A valine on a helix of the target, a DUF222 domain-containing protein, marks the site, with a pair of leucines and a pair of acidic residues close by. All structures and effects on binding described here are computed, not measured in a laboratory.

Target sequence: MEVRRPKVLDTHPGEEIVAWAREQLAIAQSILDNPGGGLLFATQTIGQVRSGLAERDATRWREVVELLDRAEDASVHREFGVARKLLDEAAAKVV

Starting design, a 78-residue minibinder: GWKVIKIESPYPNLNMIDPYFDEADVLGKEYEAKTEEDEYTINIIEYEVDGDTLTAYGLAKKKSDPNRIPVTLTLEKQ

Predicted starting complex, target first:
């Protein structure tokens, strides 16, 4: 089994990807707290963070990626309370 | 009920396996679709109703790819 290498041309250096992910998750959390019609965007934002962290370093971010995958799934099934809780757990681990 | 009459998607020739939505609540359900190559699920997140036309905004996912792609379904009241 090959170990996946980070891409040389990743758009986010290590510290900057953490800041980016935290910011995006905060936006998704805010929308889920007061949805007002942004639920599609919030769901897509969760998926973008999941995908970005997995692409950057799937081993380092494995737990966060798994939590975000579950949050994304909860959101597409309109279980927004479950999704919100999972976002909190994931955000606490984006360090 | 409603019937899907159009899917706008980056996947070519994406079609519902069952285009009839039997229930009044189109949200929260997982719908199956396919192309010649792959099977997909579609979850509807938001929708708008204008008379006998329902426009549904959803996310499609094939089983081999965790990434979801936005799709728009047009449904006609039956």
């Amino acid at each position: 089994m090959e170990v996946r290498r980070p891409k040389v041309l990743d758009t986010h250096p290590g510290e900057e990807i953490v800041a980016w992910a935290r910011e995006q998750l905060a936006i998704a959390q805010s929308i889920l707290d007061n949805p007002g019609g942004g639920l599609l965007f919030a769901t897509q934002t969760i998926g973008q963070v999941r995908s970005g962290l997995a692409e950057r370093d799937a081993t380092r971010w494995r737990e966060v990626v798994e939590l975000l995958d579950r949050a994304e799934d909860a959101s597409v099934h309109r279980e927004f309370g479950v999704a919100r809780k999972l976002l909190d757990e994931a955000a606490a681990k984006v360090v | 009920g409603w019937k899907v009459i159009k899917i706008e998607s980056p996947y070519p020739n994406l079609n519902m396996i069952d285009p009839y939505f039997d229930e009044a609540d189109v949200l929260g359900k997982e719908y199956e679709a396919k192309t010649e190559e792959d099977e997909y699920t579609i979850n509807i997140i938001e929708y708008e109703v204008d008379g006998d036309t329902l426009t549904a905004y959803g996310l499609a996912k094939k089983k081999s790819d965790p990434n979801r792609i936005p799709v728009t379904l047009t449904l006609e009241k039956q």

That valine is V76, and binder residues N43, I45 and R68 all rest against it. The binder's I45 and L59 meet target L40, while its loops reach target R50, E72, D73, H77 and R78. This design is the first lead.

## Mutant 1: P66S

By the model's reckoning, P66S is a weaker binder than the current lead. In a binder loop, P66 hydrogen-bonds through its backbone to target R50. Serine keeps that bond and adds another to R50, so the contacts do not explain the loss. Proline's rigidity may help hold the loop in shape.

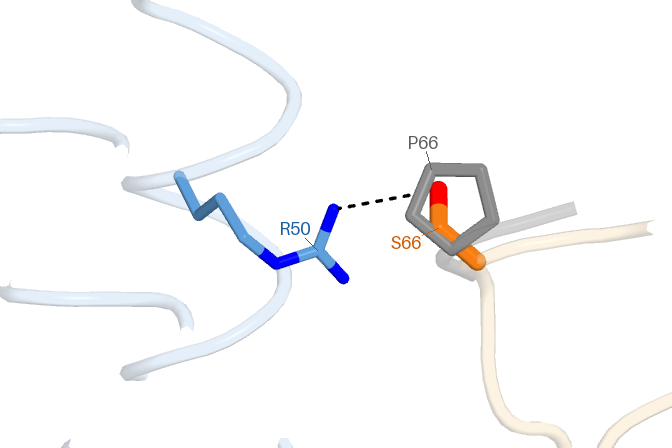
P66S beside target R50, with the old side chain gray, the new one orange and the target's residues blue. These views use one predicted model apiece and draw its polar contacts as dashes; the description keeps to bonds found in a majority of the models.

## Mutant 2: L59D

With L59D, predicted affinity falls steeply. L59, on binder strand 4, lies against target L40 and T43, and the aspartate mutant cannot be placed reliably. Burying a charge beside a leucine is probably costly.

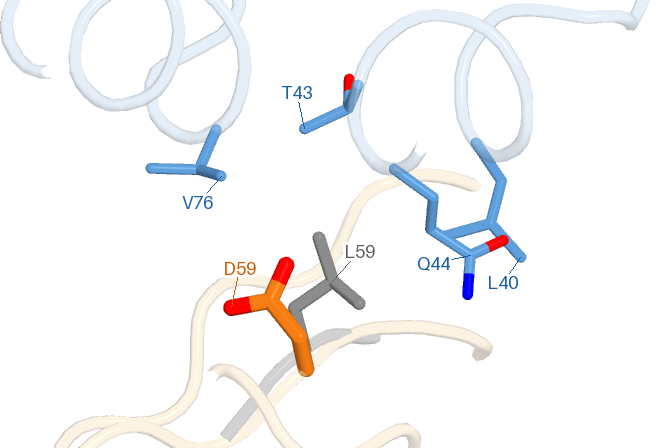
L59D laid onto the earlier design's pose, with target L40, T43, Q44 and V76.

## Mutant 3: R68M

Once R68M is made, the modelled interaction is badly undermined. The binder's loop residue R68 leans on target E72 and V76 and forms salt bridges with E72 and D73. Methionine is long but uncharged, and no convincing complex emerges, suggesting that the charge pairing matters.

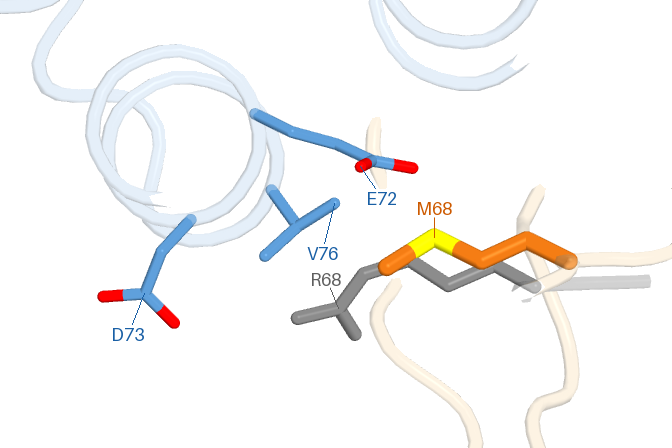
R68M with target E72, D73 and V76.

## Mutant 4: N43F

In this binder, N43F is predicted to reduce binding. N43 on strand 3 touches target V76, and phenylalanine reaches both V76 and H77. The added contact brings no benefit, for reasons the contacts leave unclear.

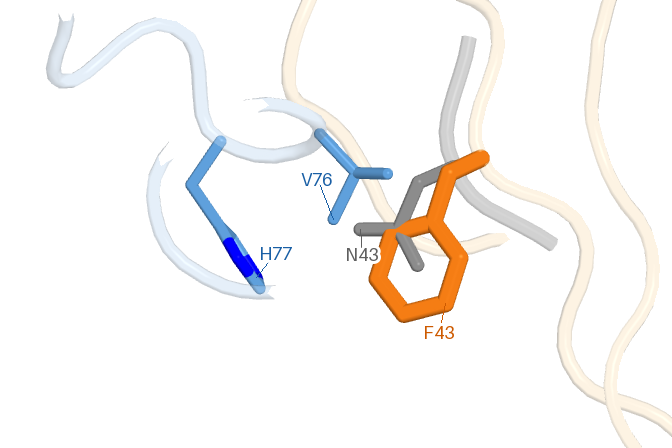
N43F with target V76 and H77.

## Mutant 5: I45L

Under I45L, the interface is expected to become stronger. On binder strand 3, isoleucine nestles against target L39, L40 and V76. Leucine keeps these contacts and adds target T43, although a backbone hydrogen bond to target R78 disappears. Branching farther from the backbone may fit this largely nonpolar patch better. This mutant becomes the current lead.

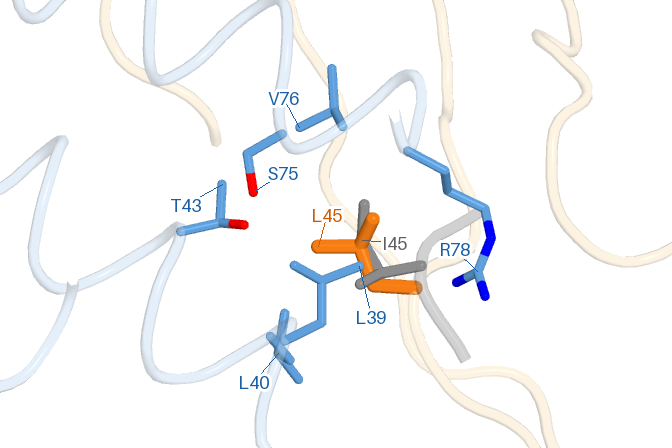
I45L among target L39, L40, T43, V76 and R78.

## Mutant 6: E46Q+R68V

The model rates E46Q+R68V a far weaker binder than the current lead. E46 on binder strand 3 touches target G37 and L40 and hydrogen-bonds to the L40 backbone, while binder R68 pairs with target D73. The mutant has no dependable binding mode. Glutamine can still hydrogen-bond, whereas valine cannot form a salt bridge, but the two effects are not separated.

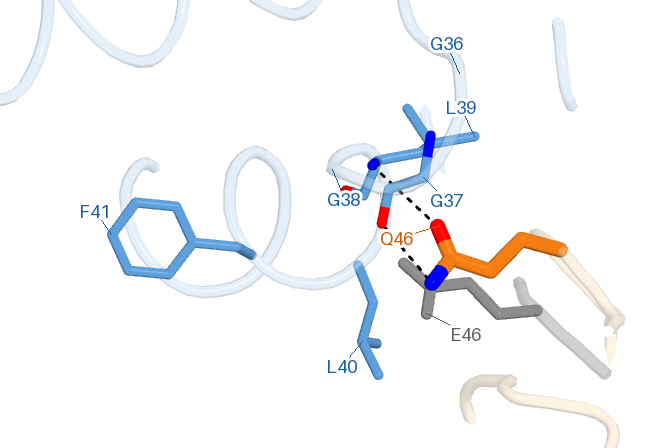
E46Q with target G37, G38, L39 and L40.

## Mutant 7: L59S+P66Q

With L59S+P66Q, computed affinity drops sharply. The binder's S59 gives up leucine's contacts with target L40 and T43 and only grazes V76. Its Q66 meets target D69 but lacks the backbone bond to R50. Elsewhere, binder Y57 settles against target L40, binder L27 leaves target R78, and binder E46 loses its bond to the L40 backbone. The interface appears to shift, and either change could be responsible.

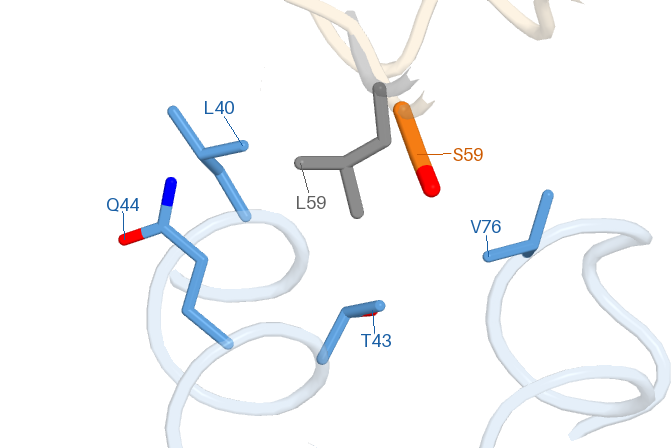
L59S with target L40, T43, Q44 and V76.

## Mutant 8: L45S+R68S

Once L45S+R68S is made, the predicted interaction is severely weakened. Small, polar serines replace two binder side chains that cover target V76, and the model cannot settle on a complex. Lost nonpolar packing and the lost salt bridge to target D73 may both contribute.

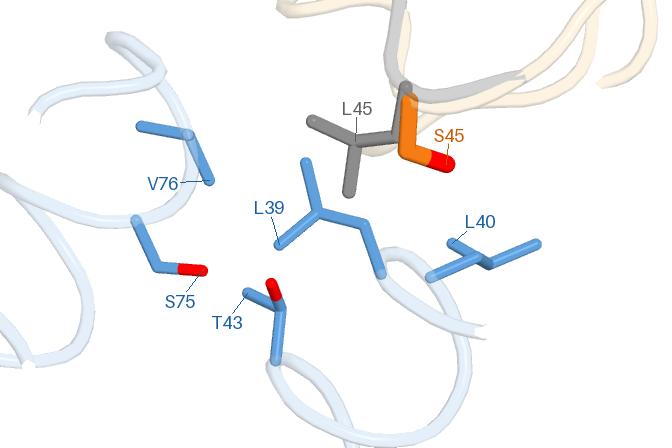
L45S laid onto the earlier design's pose, with target L39, L40, T43 and V76.

## Mutant 9: L45E+R68M

In this binder, L45E+R68M greatly reduces modelled binding. Glutamate brings a charge to the position facing target L39, L40 and V76, while methionine removes the charge facing D73. Both look like poor matches, and the binder's placement becomes uncertain.

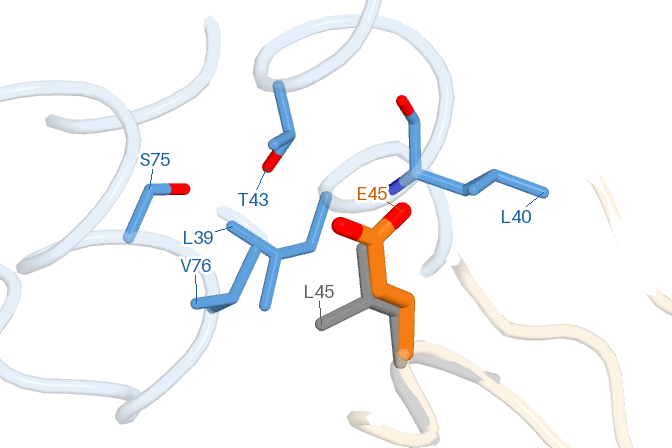
L45E laid onto the earlier design's pose, with target L39, L40, T43 and V76.

## Mutant 10: R68H

Under R68H, the interface is expected to become much weaker. Histidine still lies against target E72 and V76 and hydrogen-bonds to E72, but the salt bridge to D73 is gone. Shorter and mostly neutral, it apparently cannot stand in for arginine.

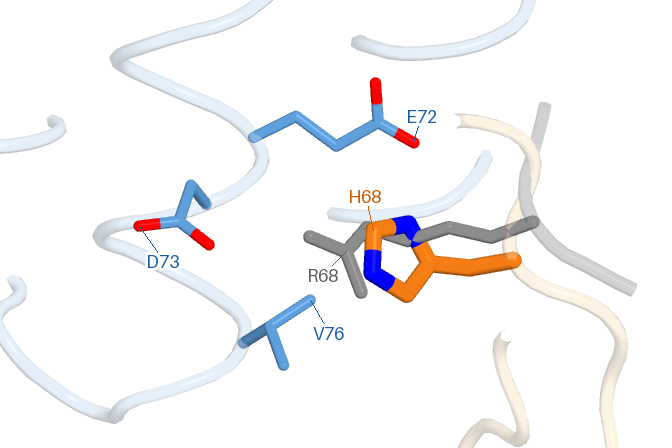
R68H with target E72, D73 and V76.

## Mutant 11: E30Y+P66E

By the model's reckoning, E30Y+P66E binds far more weakly than the current lead. The binder's loop residue E30 hydrogen-bonds to target H77, which tyrosine only brushes. Binder E66 keeps the backbone bond to target R50 but puts a negative charge near target D69. The lost bond, charge repulsion or both may outweigh a regained backbone bond from binder L45 to target R78.

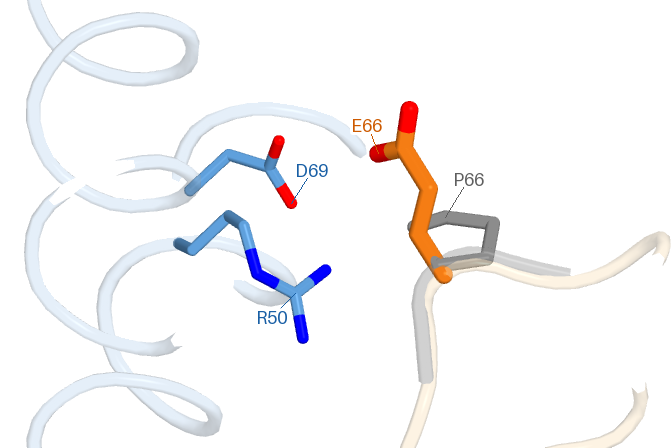
P66E with target R50 and D69.

## Mutant 12: E30V+L45V

With E30V+L45V, affinity is predicted to decrease greatly. No trustworthy pose is found. At binder position 30, valine's side chain cannot hydrogen-bond to target H77, and at 45 it may be too short to span target L39, L40, T43 and V76. Neither change can be singled out.

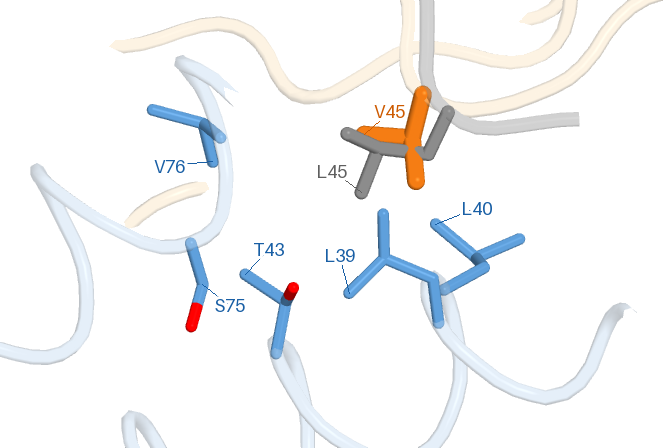
L45V with target L39, L40, T43 and V76.

## Mutant 13: L45N

Once L45N is made, the computed interaction is deeply undermined. Asparagine is close to leucine in size, yet the fit against target L39, L40, T43 and V76 gives way to an unreliable placement. This single change suggests that the patch needs a nonpolar partner.

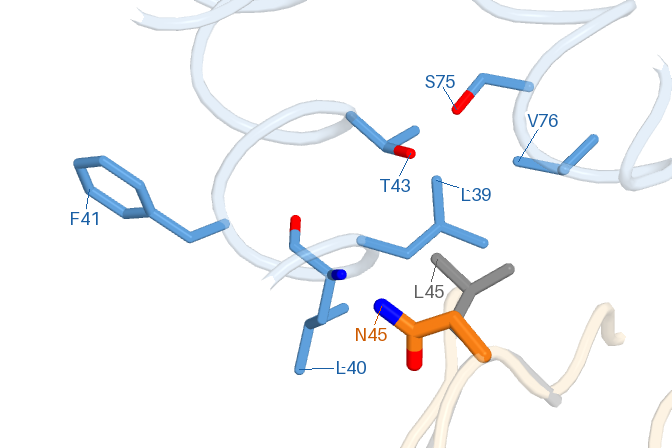
L45N laid onto the earlier design's pose, with target L39, L40, T43 and V76.

## Mutant 14: R68M

In this binder, which now carries L45, R68M sharply reduces predicted binding. Methionine preserves the contacts with target E72 and V76 but not the salt bridge to D73, and binder E46 loses its bond to the target's L40 backbone. As with histidine, packing without the charge seems insufficient.

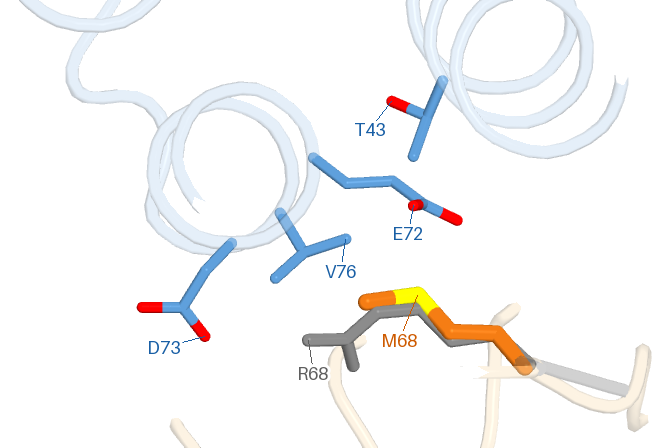
R68M with target T43, E72, D73 and V76.

## Mutant 15: L45F+R68K

Under L45F+R68K, the modelled interface becomes far weaker. Each change keeps its chemical class, yet the binder finds no clear seat. Phenylalanine may crowd target L39, L40 and V76, or lysine may fail to reproduce arginine's reach and bonding to target D73.

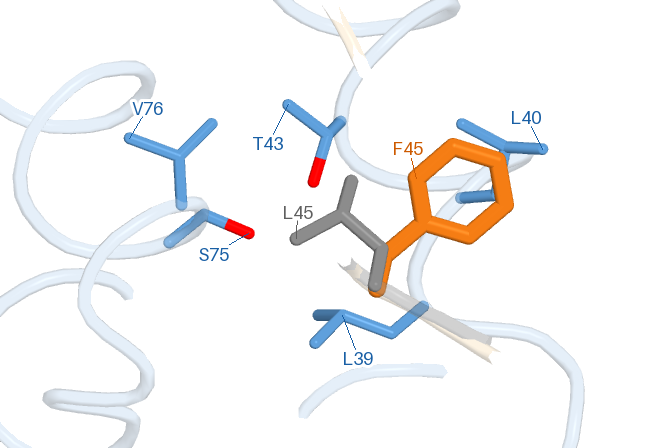
L45F laid onto the earlier design's pose, with target L39, L40, T43 and V76.

## Mutant 16: L27D+E30D

The model rates L27D+E30D a stronger binder than the current lead. The binder's loop residue L27 rests on target R78, whereas D27 scarcely reaches it. Binder D30 keeps the hydrogen bond to target H77, and binder L45 regains the backbone bond to R78. Extra negative charge near that arginine may help, although no salt bridge appears and neither change is tested alone. Both are carried forward.

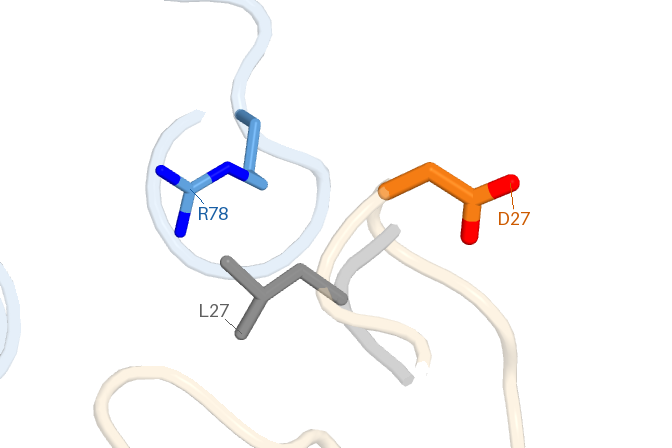
L27D with target R78.

## The resulting design

The best design overall is L27D+E30D+I45L. It is predicted to bind far better than the start, and its interface is modelled with confidence.

Final sequence: GWKVIKIESPYPNLNMIDPYFDEADVDGKDYEAKTEEDEYTINILEYEVDGDTLTAYGLAKKKSDPNRIPVTLTLEKQ

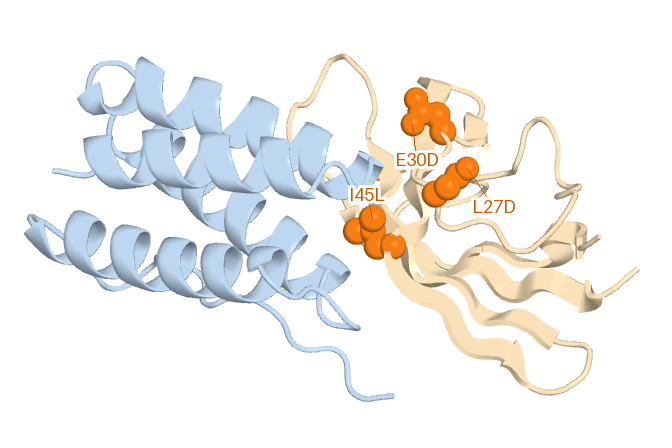
The whole final complex, with the target pale blue, the binder pale orange and the side chains that differ from the start as orange spheres.

## What this target wants

The predictions favor a nonpolar center on the binder's strands: leucine at 45 against target L39, L40, T43 and V76, and leucine at 59 against target L40, T43 and Q44. Beside it, they favor arginine at 68, which both covers target V76 and pairs with E72 and D73.

Around the rim, the preferred binder has an acidic residue at 30 bonding to target H77, tested as aspartate only together with D27. It retains N43 against target V76, E46 bonding to the backbone of target L39 and L40, and P66 and N67 bonding to target R50.

The predictions argue against polar or charged side chains at binder positions 45 and 59, losing the charge at 68, phenylalanine at 43 and replacing the proline at 66. Valine or phenylalanine at 45, lysine at 68 and an acid near target D69 also warrant caution, though each fares poorly only in combination and is untested alone.